The target is a phage protein with this sequence: MKITLQNAEGQKDFYLPQFIPGSATFEASTLADELHAELVPKETIERASNFVARVYGNQFTAQEFVDGTHVWFLSLTIHSICLTIMGRLNEAIQVMETVEDAKKKLMEQLEMKPKETQSSIKTS

The starting minibinder has this sequence: SREELEAAIETYVRAAKRRLLAKIRSDRLKRAGDKDAEERYERLKRRIERIMDRALEEVRRAN

Structure prediction before any mutation:
Amino acid sequence: MKITLQNAEGQKDFYLPQFIPGSATFEASTLADELHAELVPKETIERASNFVARVYGNQFTAQEFVDGTHVWFLSLTIHSICLTIMGRLNEAIQVMETVEDAKKKLMEQLEMKPKETQSSIKTS
Amino acid sequence: SREELEAAIETYVRAAKRRLLAKIRSDRLKRAGDKDAEERYERLKRRIERIMDRALEEVRRAN
Repeated sequence: MKITLQNAEGQKDFYLPQFIPGSATFEASTLADELHAELVPKETIERASNFVARVYGNQFTAQEFVDGTHVWFLSLTIHSICLTIMGRLNEAIQVMETVEDAKKKLMEQLEMKPKETQSSIKTS
Repeated sequence: SREELEAAIETYVRAAKRRLLAKIRSDRLKRAGDKDAEERYERLKRRIERIMDRALEEVRRAN
């Protein structure tokens, strides 16, 4: 499972280790159940971020994960990681495809000049 | 406004999550032999996609 985190220096990719202890599956399953909800409590996000940092071998801290992931996709990104650890790989891929598609569509709207731009005629 | 923009983005992302979860459930039901699962998913998907389209328009307007 590859994730990409943003920081002041740009983007960096991190890979889930090939070997993950069986005990991680229990916590991943518990978190995935909570992340299945439409609205996910802050407490769940905090526990999940600590779990993500740990299962990635502490290649980044929980704070670096939270700060490096778009706020709009934080819960979905965690959900995909949990599904991967649980061996639900097709579902994990579907989650990440949803994240990437939503990111593209939202960024298209945000990077386009605002609606007011079409009324803002600059000839100078 | 910033509040309107953030609300529209949240609506879009929540709807995208609903569509995703509905698809995963549909795929699981189909594997379990539910022959009507895909038709139910397609109806729900269309409703959700209308919500998503309106939310994207609101993102553009509020940005």

All structures and effects on binding described here are computed predictions, and none has been tested experimentally.

Is a binder with Arg19 to Gln, Leu21 to Lys and Arg60 to Glu predicted to bind better, worse or the same as the starting design? Far worse. In the starting binder, Leu21 on helix 1 rests against target His36, while Arg19 and Arg60 only graze target Asp101 and Gln109. The variant cannot be placed reliably on the target. A charged lysine may suit His36 poorly, but any of the mutations could be responsible, and all are dropped.

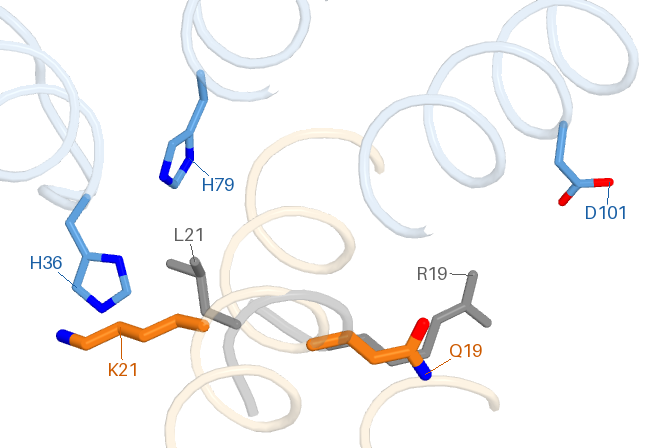
Leu21 to Lys and Arg19 to Gln, with old side chains gray, new ones orange, and target His36, His79 and Asp101 blue. Dashes in these pictures mark polar contacts in a single prediction; some don't hold up in repeat predictions, and the text doesn't count them.

Does the variant with Arg14 to Ala, Leu21 to Ser and Ile24 to Leu lose affinity? No, predicted affinity is roughly preserved. Along helix 1, Ala14 brushes target Glu38, Ser21 keeps only slight contact with target His36, and Leu24 takes over the packing against target Glu91. Binder Arg28 loses its salt bridge to Glu91 but also escapes the like charge of target Arg88, changes that may offset each other. The starting design is kept.

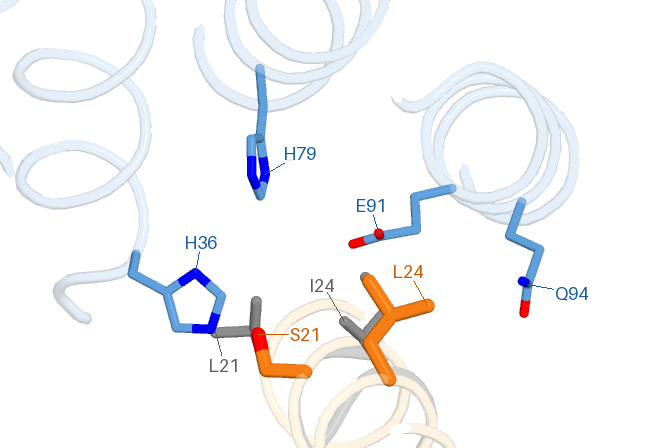
Ile24 to Leu and Leu21 to Ser, with target His36, His79, Glu91 and Gln94.

Does Arg18 to Tyr with Leu21 to Phe improve binding? No, it is predicted to be roughly neutral. Binder position 18 gives up its salt bridge and packing with target Glu38, while the larger Phe21 reaches target His79 as well as His36. The added ring contact may compensate for the lost charge pair. Neither mutation is carried forward.

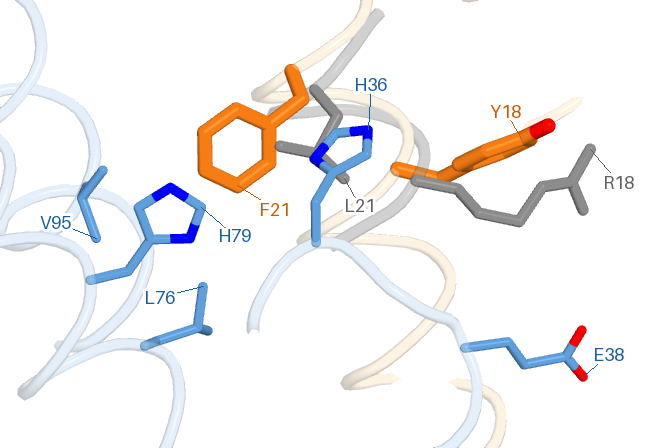
Leu21 to Phe and Arg18 to Tyr, with target His36, Glu38 and His79.

Would Arg14 to Gly with Arg18 to Glu be expected to raise or lower binding? Lower it, most likely. Both binder arginines lie by target Glu38, and neither replacement holds a lasting contact, although binder Lys17 gains a hydrogen bond to target Ser75. Glutamate may be repelled by Glu38, and glycine may loosen helix 1. Both are discarded.

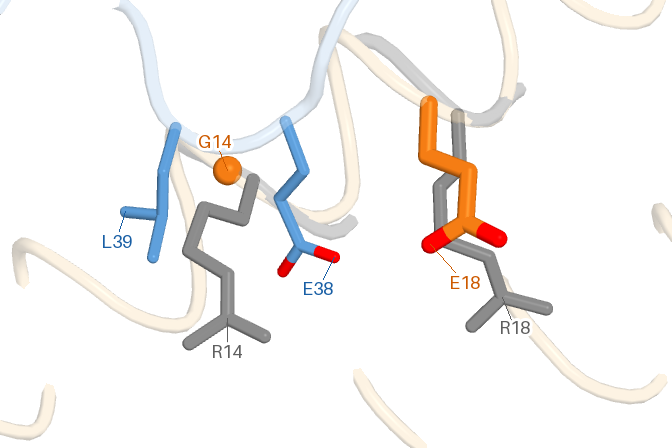
Arg14 to Gly and Arg18 to Glu, with target Glu38 and Leu39.

Is the variant with Lys23 to Val and Arg61 to Gln better, worse or the same for binding? Worse, by prediction. Val23 skims target Gln94 as the lysine does. On helix 2, Gln61 gains packing and a backbone hydrogen bond with target Lys115, where the arginine has no stable partner. However, binder Val59 loses target Gln109, and binder Arg31 approaches the like charge of target Arg88. These costs may outweigh the gain, and the starting design stays.

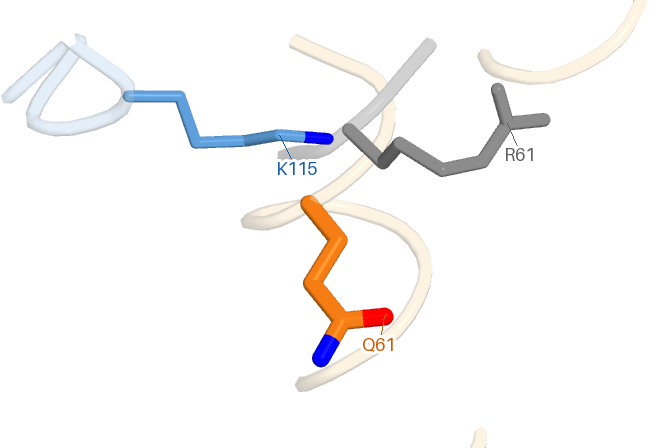
Arg61 to Gln, with target Lys115.

Does the binder lose affinity with Ile9 to Phe and Asn63 to Ile? Yes, a large loss is predicted. Ile9 on helix 1 normally nestles against target Trp72 and Leu106, and the terminal Asn63 hydrogen-bonds to the backbone of target Leu110. No dependable bound structure emerges for the variant. Phenylalanine may be too bulky for its site, and an isoleucine side chain cannot form hydrogen bonds.

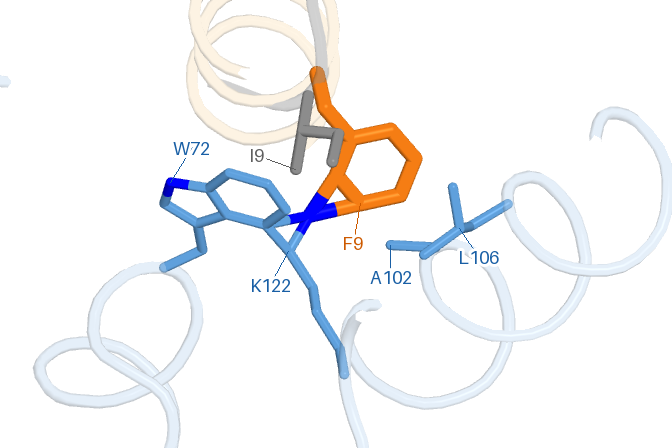
Ile9 to Phe, with target Trp72, Ala102 and Leu106.

Do Arg18 to Lys, Asp27 to Tyr and Asn63 to Leu improve binding? No, they make predicted binding far worse and leave the binder's placement uncertain. Lys18 retains the charge that pairs with target Glu38, and Asp27 has only a glancing contact with target Gln94 to lose. Replacing the polar Asn63 beside target Leu110 is therefore a plausible cause, though this round does not isolate it.

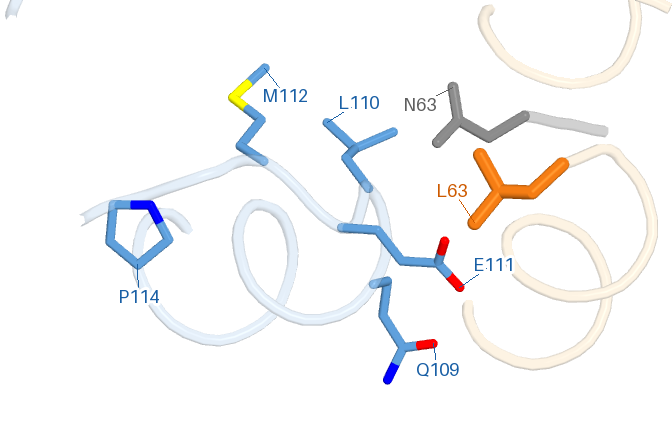
Asn63 to Leu, with target Gln109, Leu110 and Met112.

Would Ile9 to Arg with Arg28 to Leu be expected to raise or lower binding? Lower it, most likely by a lot. The variant has no trustworthy docked position, so only the old contacts offer clues. Arg9 would bring a charge into the hydrophobic patch of target Trp72 and Leu106, while Leu28 could not keep the salt bridge to target Glu91.

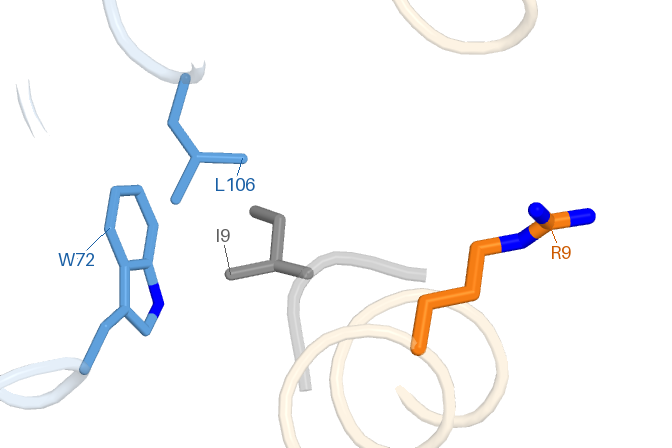
Ile9 to Arg, laid onto the earlier design's pose, with target Trp72 and Leu106.

Is binding better, worse or the same with Leu21 to Ser and Asn63 to Leu? Far worse in the prediction, with no clear binding arrangement. Ser21, which reduces contact with target His36, is tolerated alongside other mutations in the second round. Suspicion thus falls on the loss of binder Asn63, whose hydrogen bond to target Leu110 may secure the end of the binder.

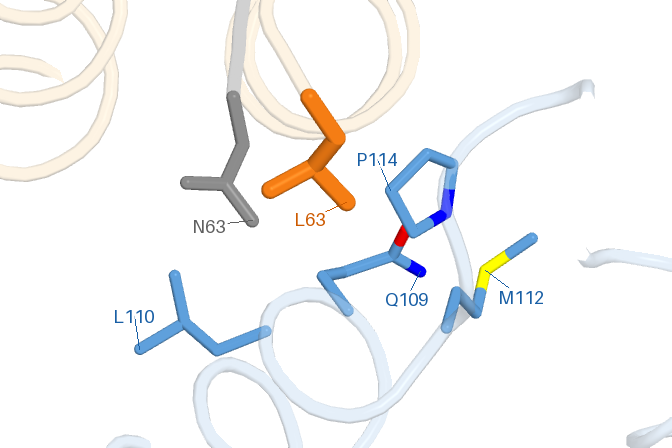
Asn63 to Leu, with target Leu110, Met112 and Pro114.

Does the variant with Arg14 to Gln and Arg18 to Leu lose affinity? Yes, predicted affinity falls sharply, and the new contacts cannot be read reliably. Each of these helix 1 arginines is replaced in an earlier, neutral round, but both variants lacking the pair fare poorly. Target Glu38 may need at least one positive neighbor. The starting design still leads.

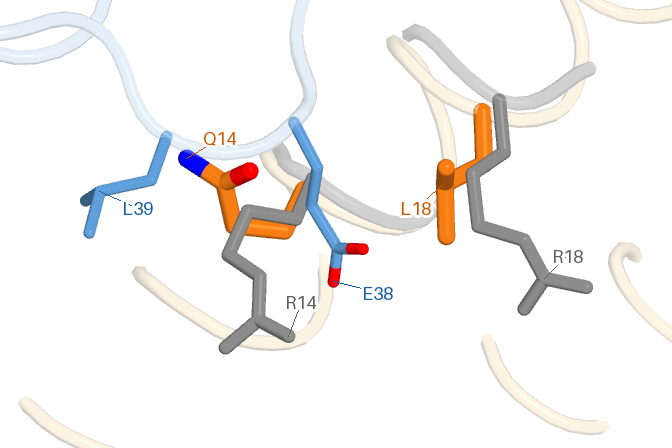
Arg18 to Leu and Arg14 to Gln, with target Glu38 and Leu39.

Does Val13 to Ala with Asn63 to Val improve binding? No, modeled binding is far worse, and the complex is poorly defined. Binder Val13 ordinarily sits against the rings of target Trp72 and Phe73, which alanine would cover less well. Valine at the terminus also removes the amide beside target Leu110. Either loss could matter.

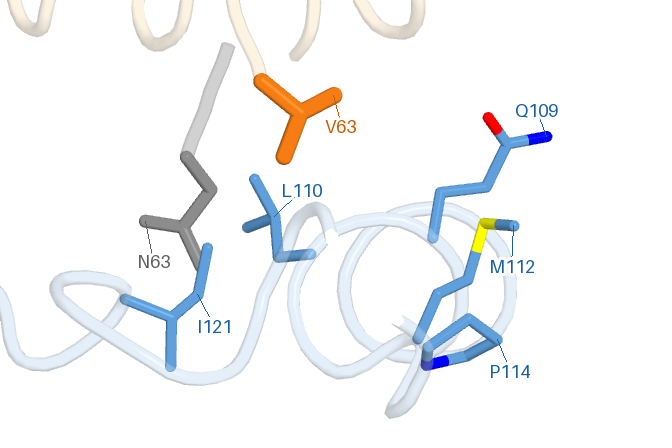
Asn63 to Val, with target Gln109, Leu110 and Ile121.

Would Tyr12 to Ala with Ala16 to Asp be expected to raise or lower binding? Lower it, probably steeply. On helix 1, Tyr12 spans target Ala102, Lys105 and Leu106, and Ala16 just reaches target Thr98. The variant finds no convincing fit. Removing the ring may leave a gap, while aspartate may crowd a charge against the target helix.

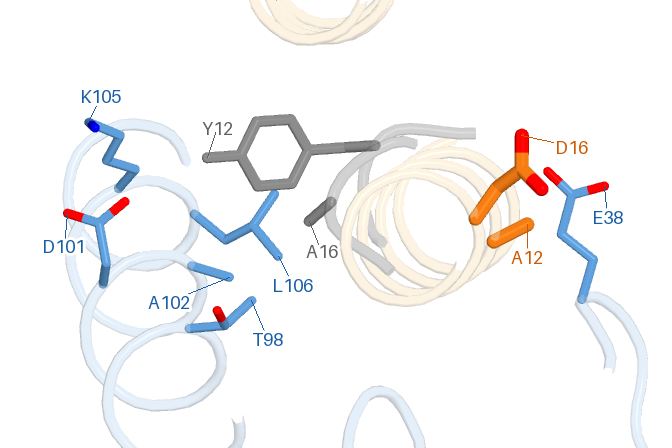
Tyr12 to Ala and Ala16 to Asp, overlaid on the earlier pose, with target Thr98, Ala102, Lys105 and Leu106.

Is the variant with Arg28 to Leu and Val59 to Lys better, worse or the same as the best design so far? Far worse for predicted binding, with its position unresolved. Leu28 forfeits the charge that pairs with target Glu91, and Lys59 puts a charge where valine on helix 2 lies against target Gln109 and Leu110. Both may hurt, and the starting design remains in place.

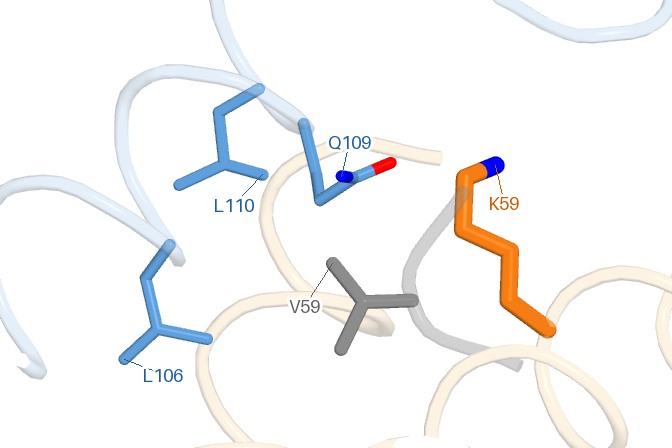
Val59 to Lys, overlaid on the earlier pose, with target Leu106, Gln109 and Leu110.

Does the binder lose affinity with Leu21 to Ile and Arg25 to Lys? No, it is predicted to gain affinity. Ile21 preserves the packing against target His36, and Lys25 lightly meets the same histidine, whereas Arg25 has no lasting contact. Binder Arg31 also gains a salt bridge to target Glu91, despite nearing target Arg88. A better seating of this end of helix 1 may explain the gain. Both mutations enter the best design so far.

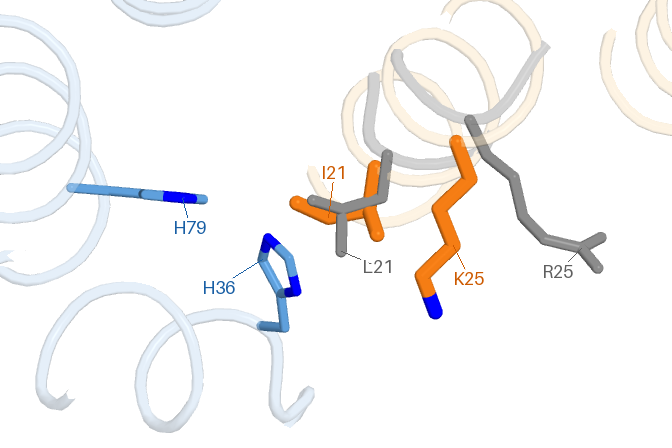
Leu21 to Ile and Arg25 to Lys, with target His36 and His79.

Does adding Arg28 to Ala and Val59 to Met to this new design improve binding? No, it makes predicted binding far worse. Ala28 loses the salt bridge to target Glu91, along with the nearness to target Arg88. Met59 reaches target Leu106 in addition to Gln109, but binder Asn63 no longer rests on target Leu110. The longer side chain may displace the terminus, and the missing salt bridge may add to the cost.

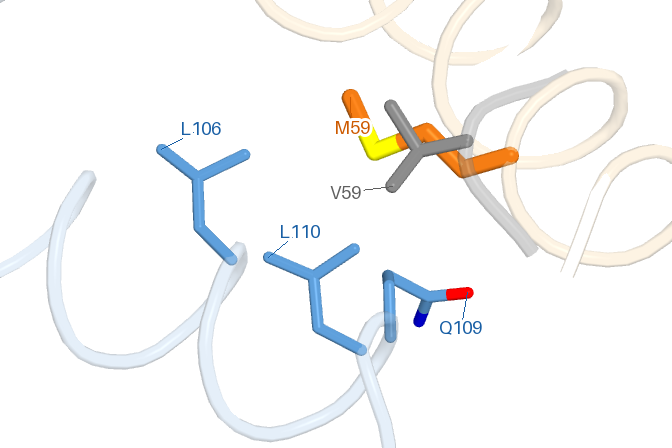
Val59 to Met, with target Leu106, Gln109 and Leu110.

Would Tyr12 to Asp, Lys23 to His and Arg60 to Glu be expected to raise or lower binding? Lower it, most likely by a wide margin. Beforehand, binder Tyr12 covers target Ala102 and Leu106, Lys23 grazes target Gln94, and Arg60 leans on target Gln109. Afterward, no credible complex is found. Trading an aromatic ring for a small acid on a hydrophobic surface seems the likeliest cause.

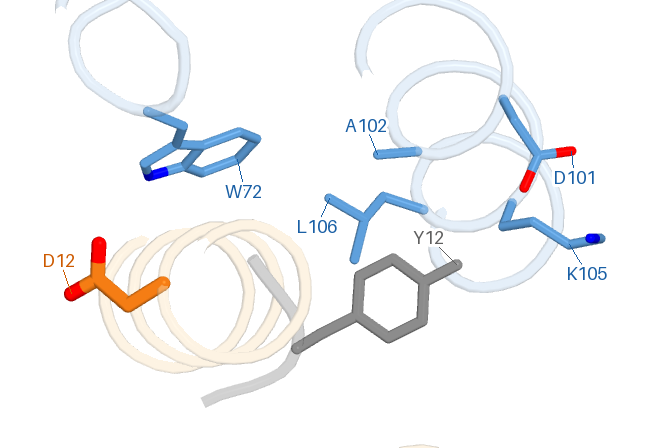
Tyr12 to Asp, overlaid on the earlier pose, with target Trp72, Ala102 and Leu106.

Is binding better, worse or the same with Lys23 to Ser and Leu56 to Tyr? Far worse, as computed. Ser23 turns a faint contact with target Gln94 into a hydrogen bond. On helix 2, however, Tyr56 keeps the leucine's contact with target Lys105 but loses Gln109. Binder Leu20 also parts from target Thr98, and binder Asn63 loses its hydrogen bond to target Leu110, suggesting that the bulky ring shifts the binder.

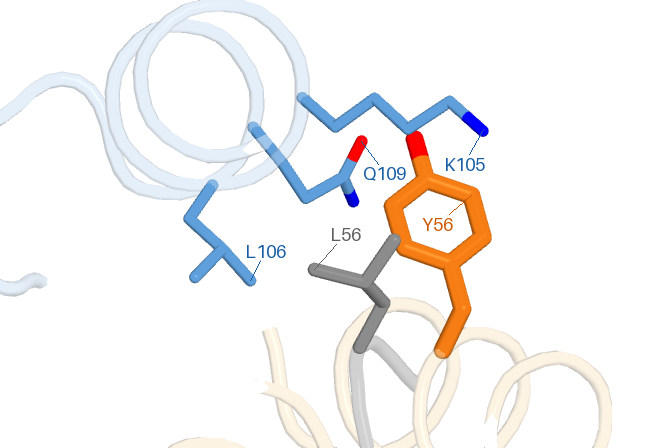
Leu56 to Tyr, with target Lys105, Leu106 and Gln109.

Does the variant with Val13 to Tyr and Val59 to Leu lose affinity? Yes, the predicted loss is large. Tyr13 retains target Trp72 but loses Phe73, perhaps because it is too big for the valine's niche. Leu59 keeps target Gln109, and both it and binder Ile9 gain target Leu110, yet the added packing does not rescue the variant. The design with Ile21 and Lys25 stays ahead.

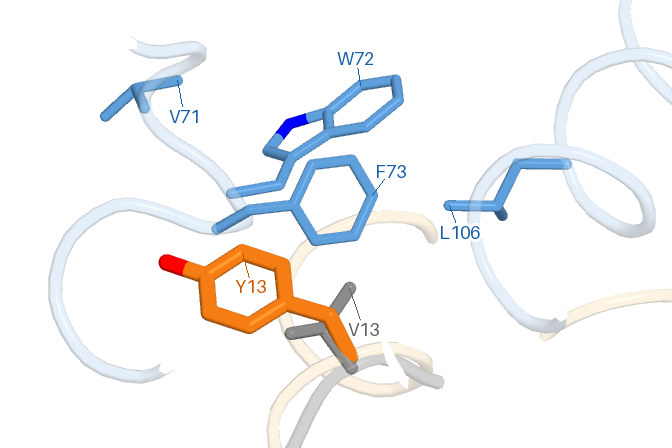
Val13 to Tyr, with target Trp72, Phe73 and Leu106.

Do Leu20 to Ile, Glu57 to Arg and Arg60 to Gly improve binding? Yes, predicted binding improves. Ile20 on helix 1 meets target Gln94, Val95 and Thr98, just as leucine does. On helix 2, position 57 has no persistent target contact before or after, and Gly60 trades packing against target Gln109 for faint contacts with Gln109 and Lys113. The contacts do not explain the gain, and no single mutation can be credited. All three are kept.

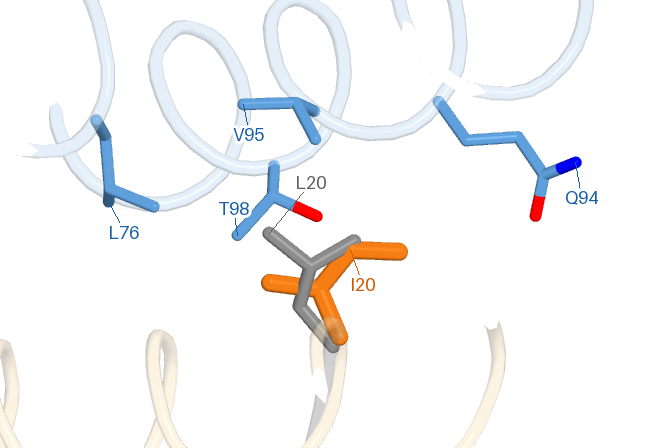
Leu20 to Ile, with target Leu76, Gln94, Val95 and Thr98.

The best design overall carries Leu20 to Ile, Leu21 to Ile, Arg25 to Lys, Glu57 to Arg and Arg60 to Gly. It is predicted to bind far better than the starting design, and its interface is modeled with confidence.

Its sequence is: SREELEAAIETYVRAAKRRIIAKIKSDRLKRAGDKDAEERYERLKRRIERIMDRALREVGRAN

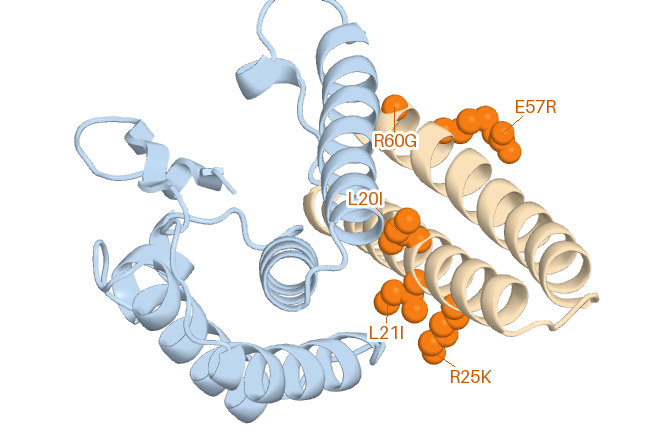
The whole final complex, with the target pale blue, the binder pale orange, and side chains that differ from the start as orange spheres.

Against this target, the predictions favor a closely fitted hydrophobic center. Binder Ile9, Tyr12 and Val13 cover target Trp72, Phe73, Ala102 and Leu106, while binder Leu5, Leu56 and Val59 line the target helix from Lys105 to Leu110. Branched aliphatic side chains suit binder position 20, against target Val95 and Thr98, and the more tolerant position 21, against target His36.

Around that center, the favored design keeps specific polar partners. Binder Lys17 hydrogen-bonds to target Ser75 and the backbone of Leu35 and Ala37, and binder Asn63 to the backbone of target Leu110. An arginine at binder position 14 or 18 pairs with target Glu38, and binder Arg28 pairs with target Glu91.

The predictions disfavor charges at binder positions 9, 12 and 59, large rings at 9, 13 and 56, alanine at 12 or 13, a hydrophobic residue at 63, and removal of Arg28 or of both arginines near target Glu38. Because every round combines mutations, these preferences are inferences, but they suggest that preserving the existing fit matters more than adding a contact.